Interviewer: What is the target?

Designer: A RelE/ParE family toxin from a type II toxin-antitoxin system, or possibly one domain of it. Our binder is a nanobody.

Interviewer: Here is the target: MKFDIHLSSSAQKFLKRTSKDCYQRIVKRLEELSEDPFPASARRVIGRKEKVFRVRVGNYRILYVVYLDRNTVLISNIDKRPRVYRK

And the starting nanobody: QVKLEESGGGSVQTGGSLRLTCAASGRTEDIDTVGWFRQAPGKEREFVSGITWLYGVAGYADSVKGRFTISRDNAKNTVDLQMNSLKPEDTAIYYCAARDPLRFSRSASSYAYWGQGTQVTVSS

Predicted starting complex, target first:
């Protein structure tokens, strides 16, 4: 099954500002999510009303929501992973 | 408004090569990705290759990996598809397509702008 990937404005800004290496790795992971938005490494983000998932790419994480009825994945944010979960 | 024009299609024998060019004009600053799709008679349009405008990250369908090379020239607003080692199965109408904003997928539905298509025919 193929999913369309939609990027939020914050995710778009991240990709436009990031380095070539980070961009290439993120784009590859987004392509993988379009094939399977529920890889074994995906984790549910707790404490959100919407079902928000995250996957890791090196020092970064991708936060996303899956709309099965429209075959769409919304990438809500891409940012550096917290170094310590102190928040 | 983005306008796409393909060129370079034609007929070759098996093992031959062709180079397709897609020229983009209009609001090209809105393009994130340019791709090539193809459609053989009686089949659905399928992804062949795509390249991002930023940093030139290329992707290929498995059926063309190692034979086709996509490249871009941002100064000319062109994207080329070099097709080597052509097979009869590569015979199709080839379409250039572009998307805006970033919608990262190999699905044709993610692409907003389309060229008119160029015929590629590979004979035995």
């Amino acid at each position: 099954m193929k999913f369309d990937i939609h990027l939020s404005s914050s995710a778009q800004k991240f990709l436009k500002r990031t380095s070539k290496d980070c961009y290439q790795r993120i784009v590859k992971r987004l392509e993988e999510l379009s094939e399977d938005p529920f890889p074994a490494s995906a984790r549910r983000v707790i404490g959100r009303k919407e079902k928000v998932f995250r996957v890791r790419v090196g020092n970064y994480r991708i936060l996303y929501v899956v709309y099965l009825d429209r075959n769409t994945v919304l990438i809500s944010n891409i940012d550096k992973r917290p170094r310590v979960y102190r928040k | 408004q983005v306008k796409l024009e393909e060129s370079g299609g034609g007929s070759v024998q098996t093992g031959g090569s062709l180079r397709l060019t897609c020229a983009a004009s209009g609001r090209t600053e809105d393009i994130d990705t340019v791709g090539w799709f193809r459609q053989a008679p009686g089949k659905e349009r399928e992804f062949v290759s795509g390249i991002t405008w930023l940093y030139g990250v290329a992707g290929y369908a498995d059926s063309v990996k190692g034979r086709f090379t996509i490249s871009r020239d941002n100064a000319k607003n062109t994207v080329d598809l070099q097709m080597n080692s052509l097979k009869p199965e590569d015979t199709a109408i080839y379409y250039c397509a572009a998307r805006d904003p970033l919608r990262f997928s190999r699905s044709a539905s993610s692409y907003a702008y389309w060229g008119q298509g160029t015929q590629v025919t590979v004979s035995s």

Where do they meet?

Designer: Numbering sequentially along each chain, the nanobody's CDR3 lies against the target's strand from Asp4 to Leu7 and reaches helical Val27 and Leu30. CDR2 gathers around the target's Tyr23. Every structure and outcome here is a model's prediction, with nothing measured experimentally.

Interviewer: The first step changes the binder's arginine 103 to asparagine, in CDR3. What happens?

Designer: The predicted effect is negative. Arg103 rests against the target's His6 and hydrogen bonds to it. Asparagine may be too short for that, and the variant has no reliable pose.

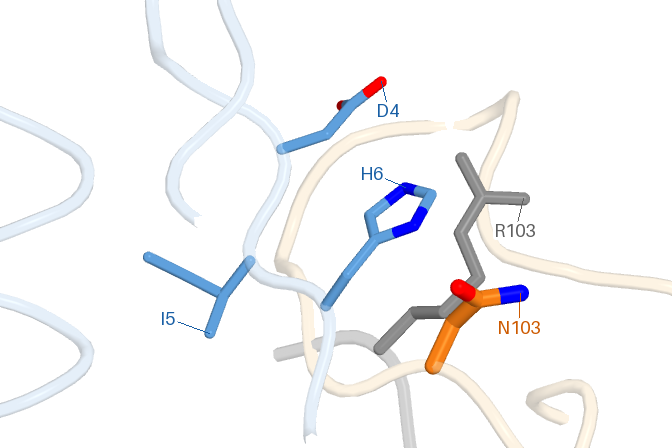
Arginine 103 to asparagine near Asp4, Ile5 and His6, with the old side chain gray, the new one orange and target residues blue. Dashes in these pictures mark polar contacts in a single prediction; the discussion ignores those that don't recur across predictions.

Interviewer: And phenylalanine 104 to histidine, next door?

Designer: That is a poorer predicted binder. Phe104 pairs its backbone with the target's Ile5 and nestles against Ile5, Val27 and Leu30. The histidine variant's placement is uncertain, but a polar ring probably suits this hydrophobic patch less.

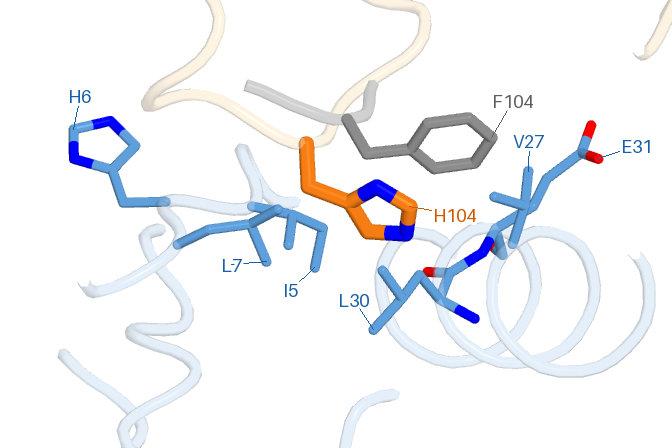
Phenylalanine 104 to histidine, overlaid on the earlier pose, near Ile5, Val27 and Leu30.

Interviewer: What about arginine 103 to glutamate?

Designer: It is predicted to destabilize the complex, with no dependable pose. Glutamate shortens the side chain beside His6 and puts negative charge near the target's Asp4. Since neutral asparagine also fares worse, repulsion is unlikely to be the whole explanation.

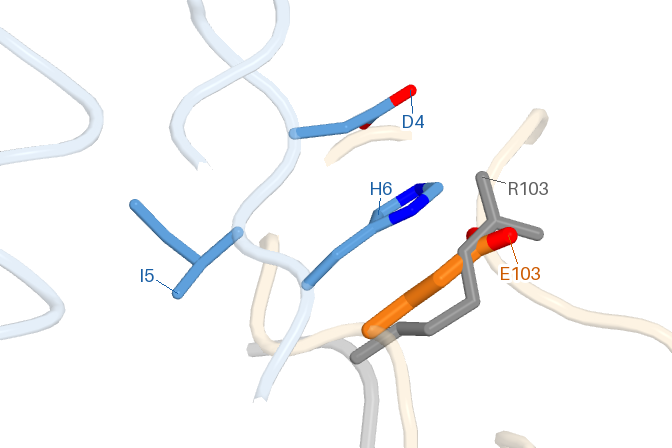
Arginine 103 to glutamate, overlaid on the earlier pose, near Asp4 and His6.

Interviewer: In CDR2, how does leucine 54 to phenylalanine fare?

Designer: The predicted effect is negative. Leu54 leans on the target's Tyr23, and a larger, rigid ring may fit awkwardly there, though the new pose is too uncertain to tell.

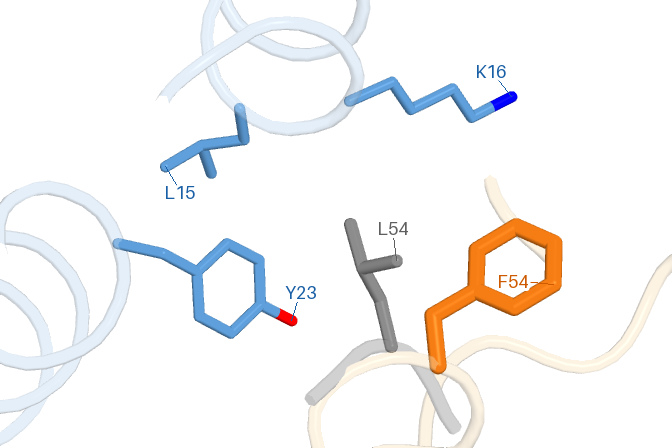
Leucine 54 to phenylalanine, overlaid on the earlier pose, near Lys16 and Tyr23.

Interviewer: And arginine 99 to methionine, in CDR3?

Designer: This is a better predicted binder and becomes the current lead. Neither residue touches the target consistently, so the effect looks indirect, perhaps through loop shape. The binder's Asp32 gains a hydrogen bond to Gln12, and its Leu102 trades packing on Leu7 for a backbone hydrogen bond with it.

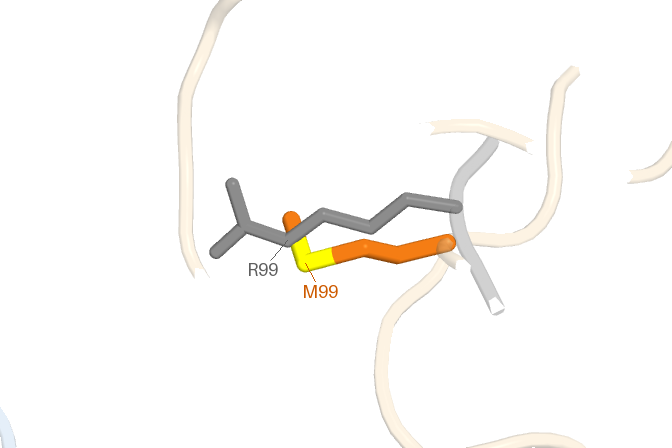
Arginine 99 to methionine, with no target residue close enough to draw.

Interviewer: What of leucine 102 to methionine with phenylalanine 104 to tyrosine?

Designer: Together they are predicted to destabilize the complex. Both positions keep their contacts, Met102 also reaches the target's Ser8, and the binder's Ser109 gains a hydrogen bond to Asp4, so the contacts don't explain it. Tyrosine's hydroxyl might be unwelcome in the hydrophobic patch, but neither change can be singled out.

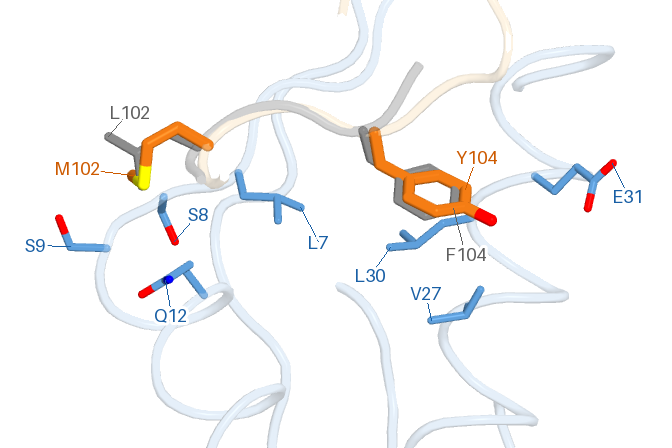
Leucine 102 to methionine and phenylalanine 104 to tyrosine, near Ser8, Gln12, Val27 and Leu30.

Interviewer: How about aspartate 32 to tyrosine, in CDR1?

Designer: It gives a poorer predicted binder with no trustworthy pose. Asp32 hydrogen bonds to the target's Gln12 and forms a salt bridge with Lys16. Tyrosine removes the charge and adds bulk, which may crowd that helix.

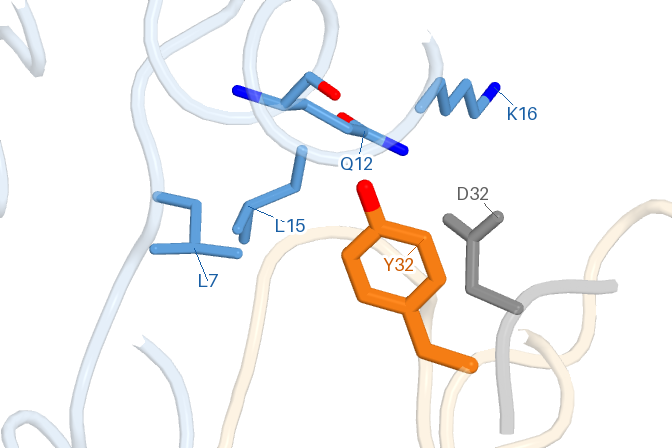
Aspartate 32 to tyrosine, near Gln12 and Lys16.

Interviewer: And proline 101 to threonine with serine 107 to arginine, both in CDR3?

Designer: The predicted effect is positive, and both carry forward. Position 101 only grazes the target either way. Ser107 just brushes the target's Asp4, whereas Arg107 lies against it, forms a salt bridge and hydrogen bonds to Asn71's backbone. That plausibly helps, though the changes come together. The binder's Thr52 also gains a hydrogen bond to Tyr23, while its Asp32, Tyr55 and Leu102 lose theirs to Gln12, Thr18 and Leu7, respectively.

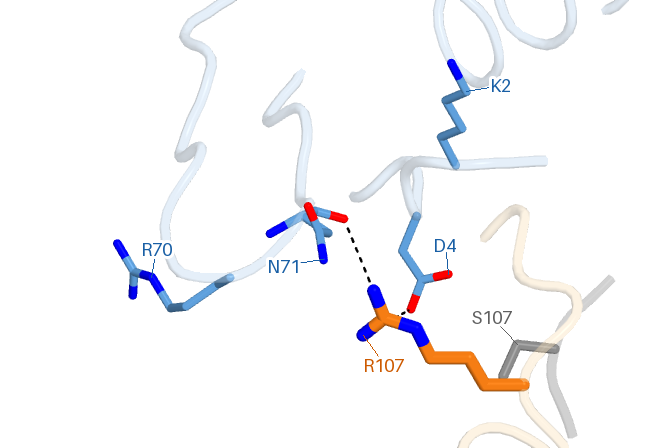
Serine 107 to arginine, near Asp4, Arg70 and Asn71.

Interviewer: What does tyrosine 55 to glutamine do in CDR2?

Designer: It makes a far poorer predicted binder, with no convincing placement. Tyr55 spreads across the target's Ser19, Lys20 and Tyr23, and has a backbone-mediated hydrogen bond to Gln24. Glutamine probably cannot replace that broad aromatic surface.

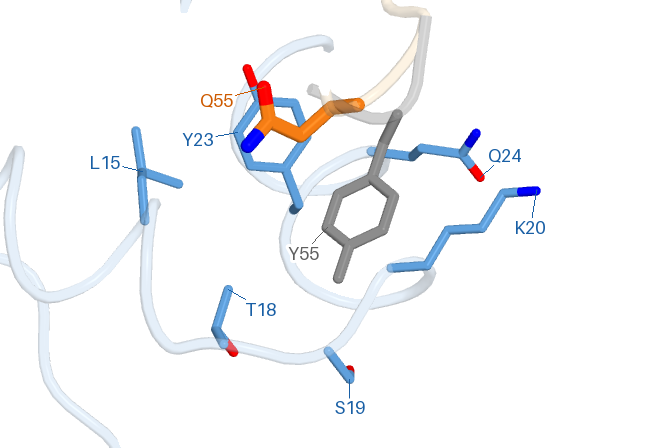
Tyrosine 55 to glutamine, overlaid on the earlier pose, near Ser19, Lys20 and Tyr23.

Interviewer: And threonine 101 to leucine with phenylalanine 104 to alanine?

Designer: The pair is predicted to destabilize the complex greatly, leaving no reliable pose. Thr101 only skims the target's Gln12, while Phe104 covers Ile5, Leu7, Val27 and Leu30. Alanine would leave that patch largely unfilled, a likely cause, although Leu101 may contribute.

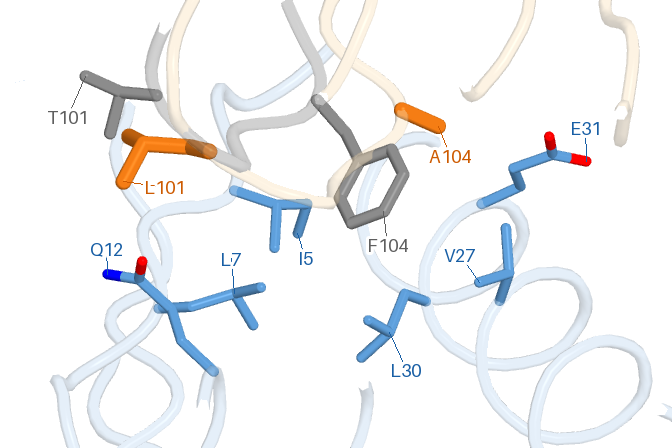
Threonine 101 to leucine and phenylalanine 104 to alanine, near Ile5, Gln12, Val27 and Leu30.

Interviewer: In CDR1, what about threonine 33 to alanine with valine 34 to methionine?

Designer: They are predicted to stabilize the complex, and both join the current lead. Neither position has a lasting target contact before or after, so they may act through the nanobody's own packing. Its Tyr55 regains the hydrogen bond to Thr18's backbone, Leu102 shifts from Gln12 and Leu15 to Leu7, and Phe104 leaves Leu7.

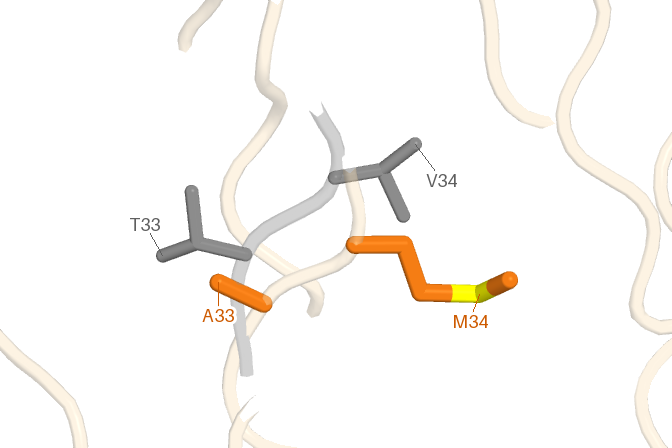
Threonine 33 to alanine and valine 34 to methionine, with no target residue close enough to draw.

Interviewer: And threonine 52 to leucine in CDR2, with arginine 106 to isoleucine in CDR3?

Designer: The predicted effect is about neutral, so the current lead stands. Leu52 gives up threonine's hydrogen bond to the target's Tyr23 but still touches it and reaches Val27, which the binder's Val57 no longer contacts. Ile106 sits against Met1, as arginine does. Gains and losses may cancel.

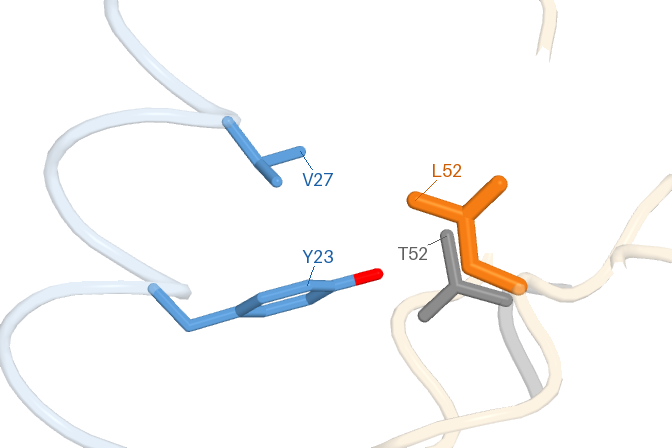
Threonine 52 to leucine, near Tyr23 and Val27.

Interviewer: How does leucine 54 to tryptophan turn out?

Designer: It is a poorer predicted binder. Tryptophan keeps leucine's packing on the target's Lys16 and Tyr23 and the backbone-mediated hydrogen bond to Tyr23, so the contacts offer no reason. Taken with phenylalanine, it suggests large rings fit badly here.

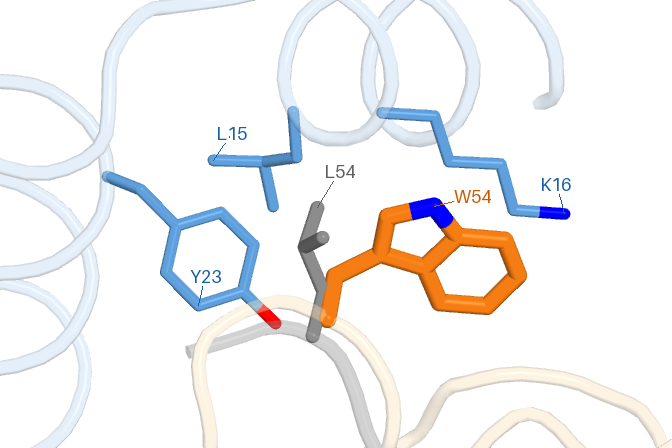
Leucine 54 to tryptophan, near Leu15, Lys16 and Tyr23.

Interviewer: And phenylalanine 104 to leucine?

Designer: That is predicted to stabilize the complex, and it carries forward. Leu104 keeps the backbone pairing with the target's Ile5 and the packing on Ile5 and Leu30, touching Glu31 instead of Val27. The binder's Tyr55 loses its bond to Thr18. The gain isn't obvious from the contacts, but a branched hydrophobic side chain may fit more comfortably than a ring.

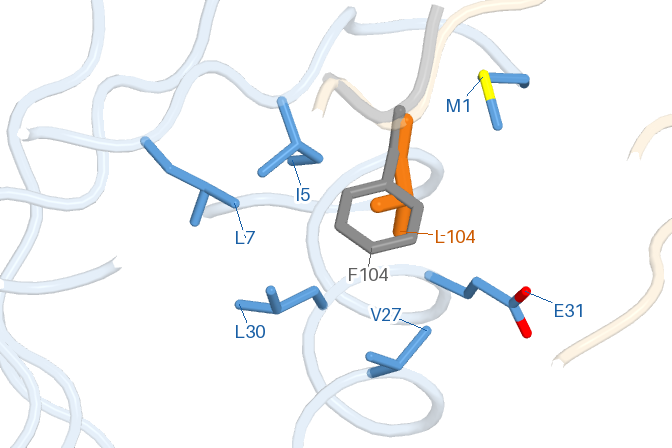
Phenylalanine 104 to leucine, near Ile5, Val27, Leu30 and Glu31.

Interviewer: What about leucine 104 to glutamate?

Designer: The predicted effect is strongly negative, and no credible pose emerges. Glutamate would put a charge against the target's hydrophobic Ile5 and Leu30, beside the like-charged Glu31, probably incurring both a burial cost and repulsion.

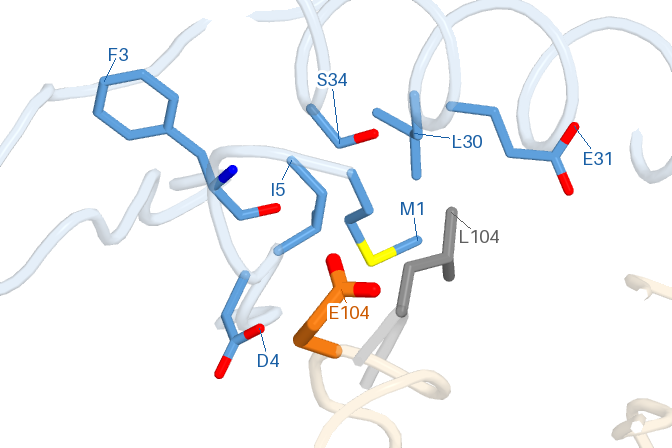
Leucine 104 to glutamate, overlaid on the earlier pose, near Ile5, Leu30 and Glu31.

Interviewer: And aspartate 32 to alanine?

Designer: It yields a better predicted binder and becomes the current lead. By now Asp32 only brushes the target's Gln12 and Lys16, and alanine makes no consistent contact. Removing a poorly paired charge may help. Tyrosine's earlier result could reflect its bulk, or the loss of bonds that aspartate made at that stage.

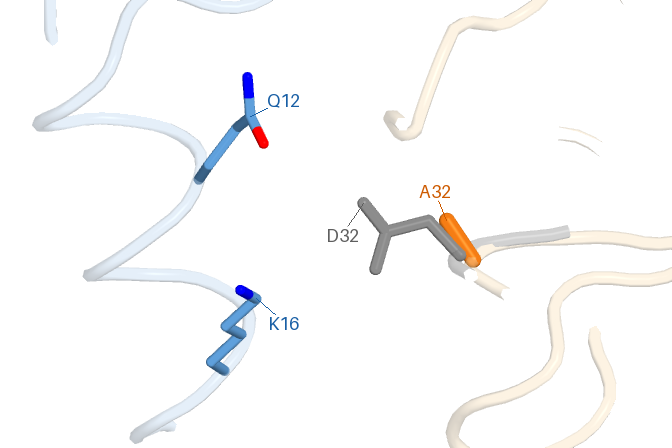
Aspartate 32 to alanine, near Gln12 and Lys16.

Interviewer: Which design is best overall?

Designer: That one, a far better predicted binder than the start, with a confidently modelled interface. It carries Ala32, Ala33, Met34, Met99, Thr101, Leu104 and Arg107.

Its sequence is: QVKLEESGGGSVQTGGSLRLTCAASGRTEDIAAMGWFRQAPGKEREFVSGITWLYGVAGYADSVKGRFTISRDNAKNTVDLQMNSLKPEDTAIYYCAAMDTLRLSRRASSYAYWGQGTQVTVSS

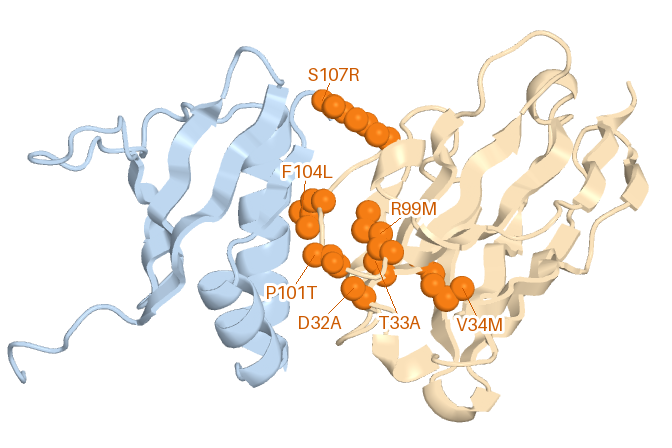
The final complex, with the target pale blue, the binder pale orange and side chains that differ from the start as orange spheres.

Interviewer: So what does this target want from a binder?

Designer: The predictions favor a CDR3 that pairs its backbone with the target's Ile5 and supplies a medium-sized hydrophobic side chain at binder position 104, leucine being the best tried. They favor keeping Arg103 against His6, and probably Arg107 beside Asp4, where Ser105 also hydrogen bonds. In CDR2, they favor aromatic Tyr55 and compact Leu54, which surround the target's Tyr23 along with Thr52 and Val57. At the margins, small Ala32 and uncharged Met99 are preferred. They argue against polar, charged or probably very small residues at 104, shorter polar or acidic ones at 103, large rings at 54 or 32, and giving up the ring at 55.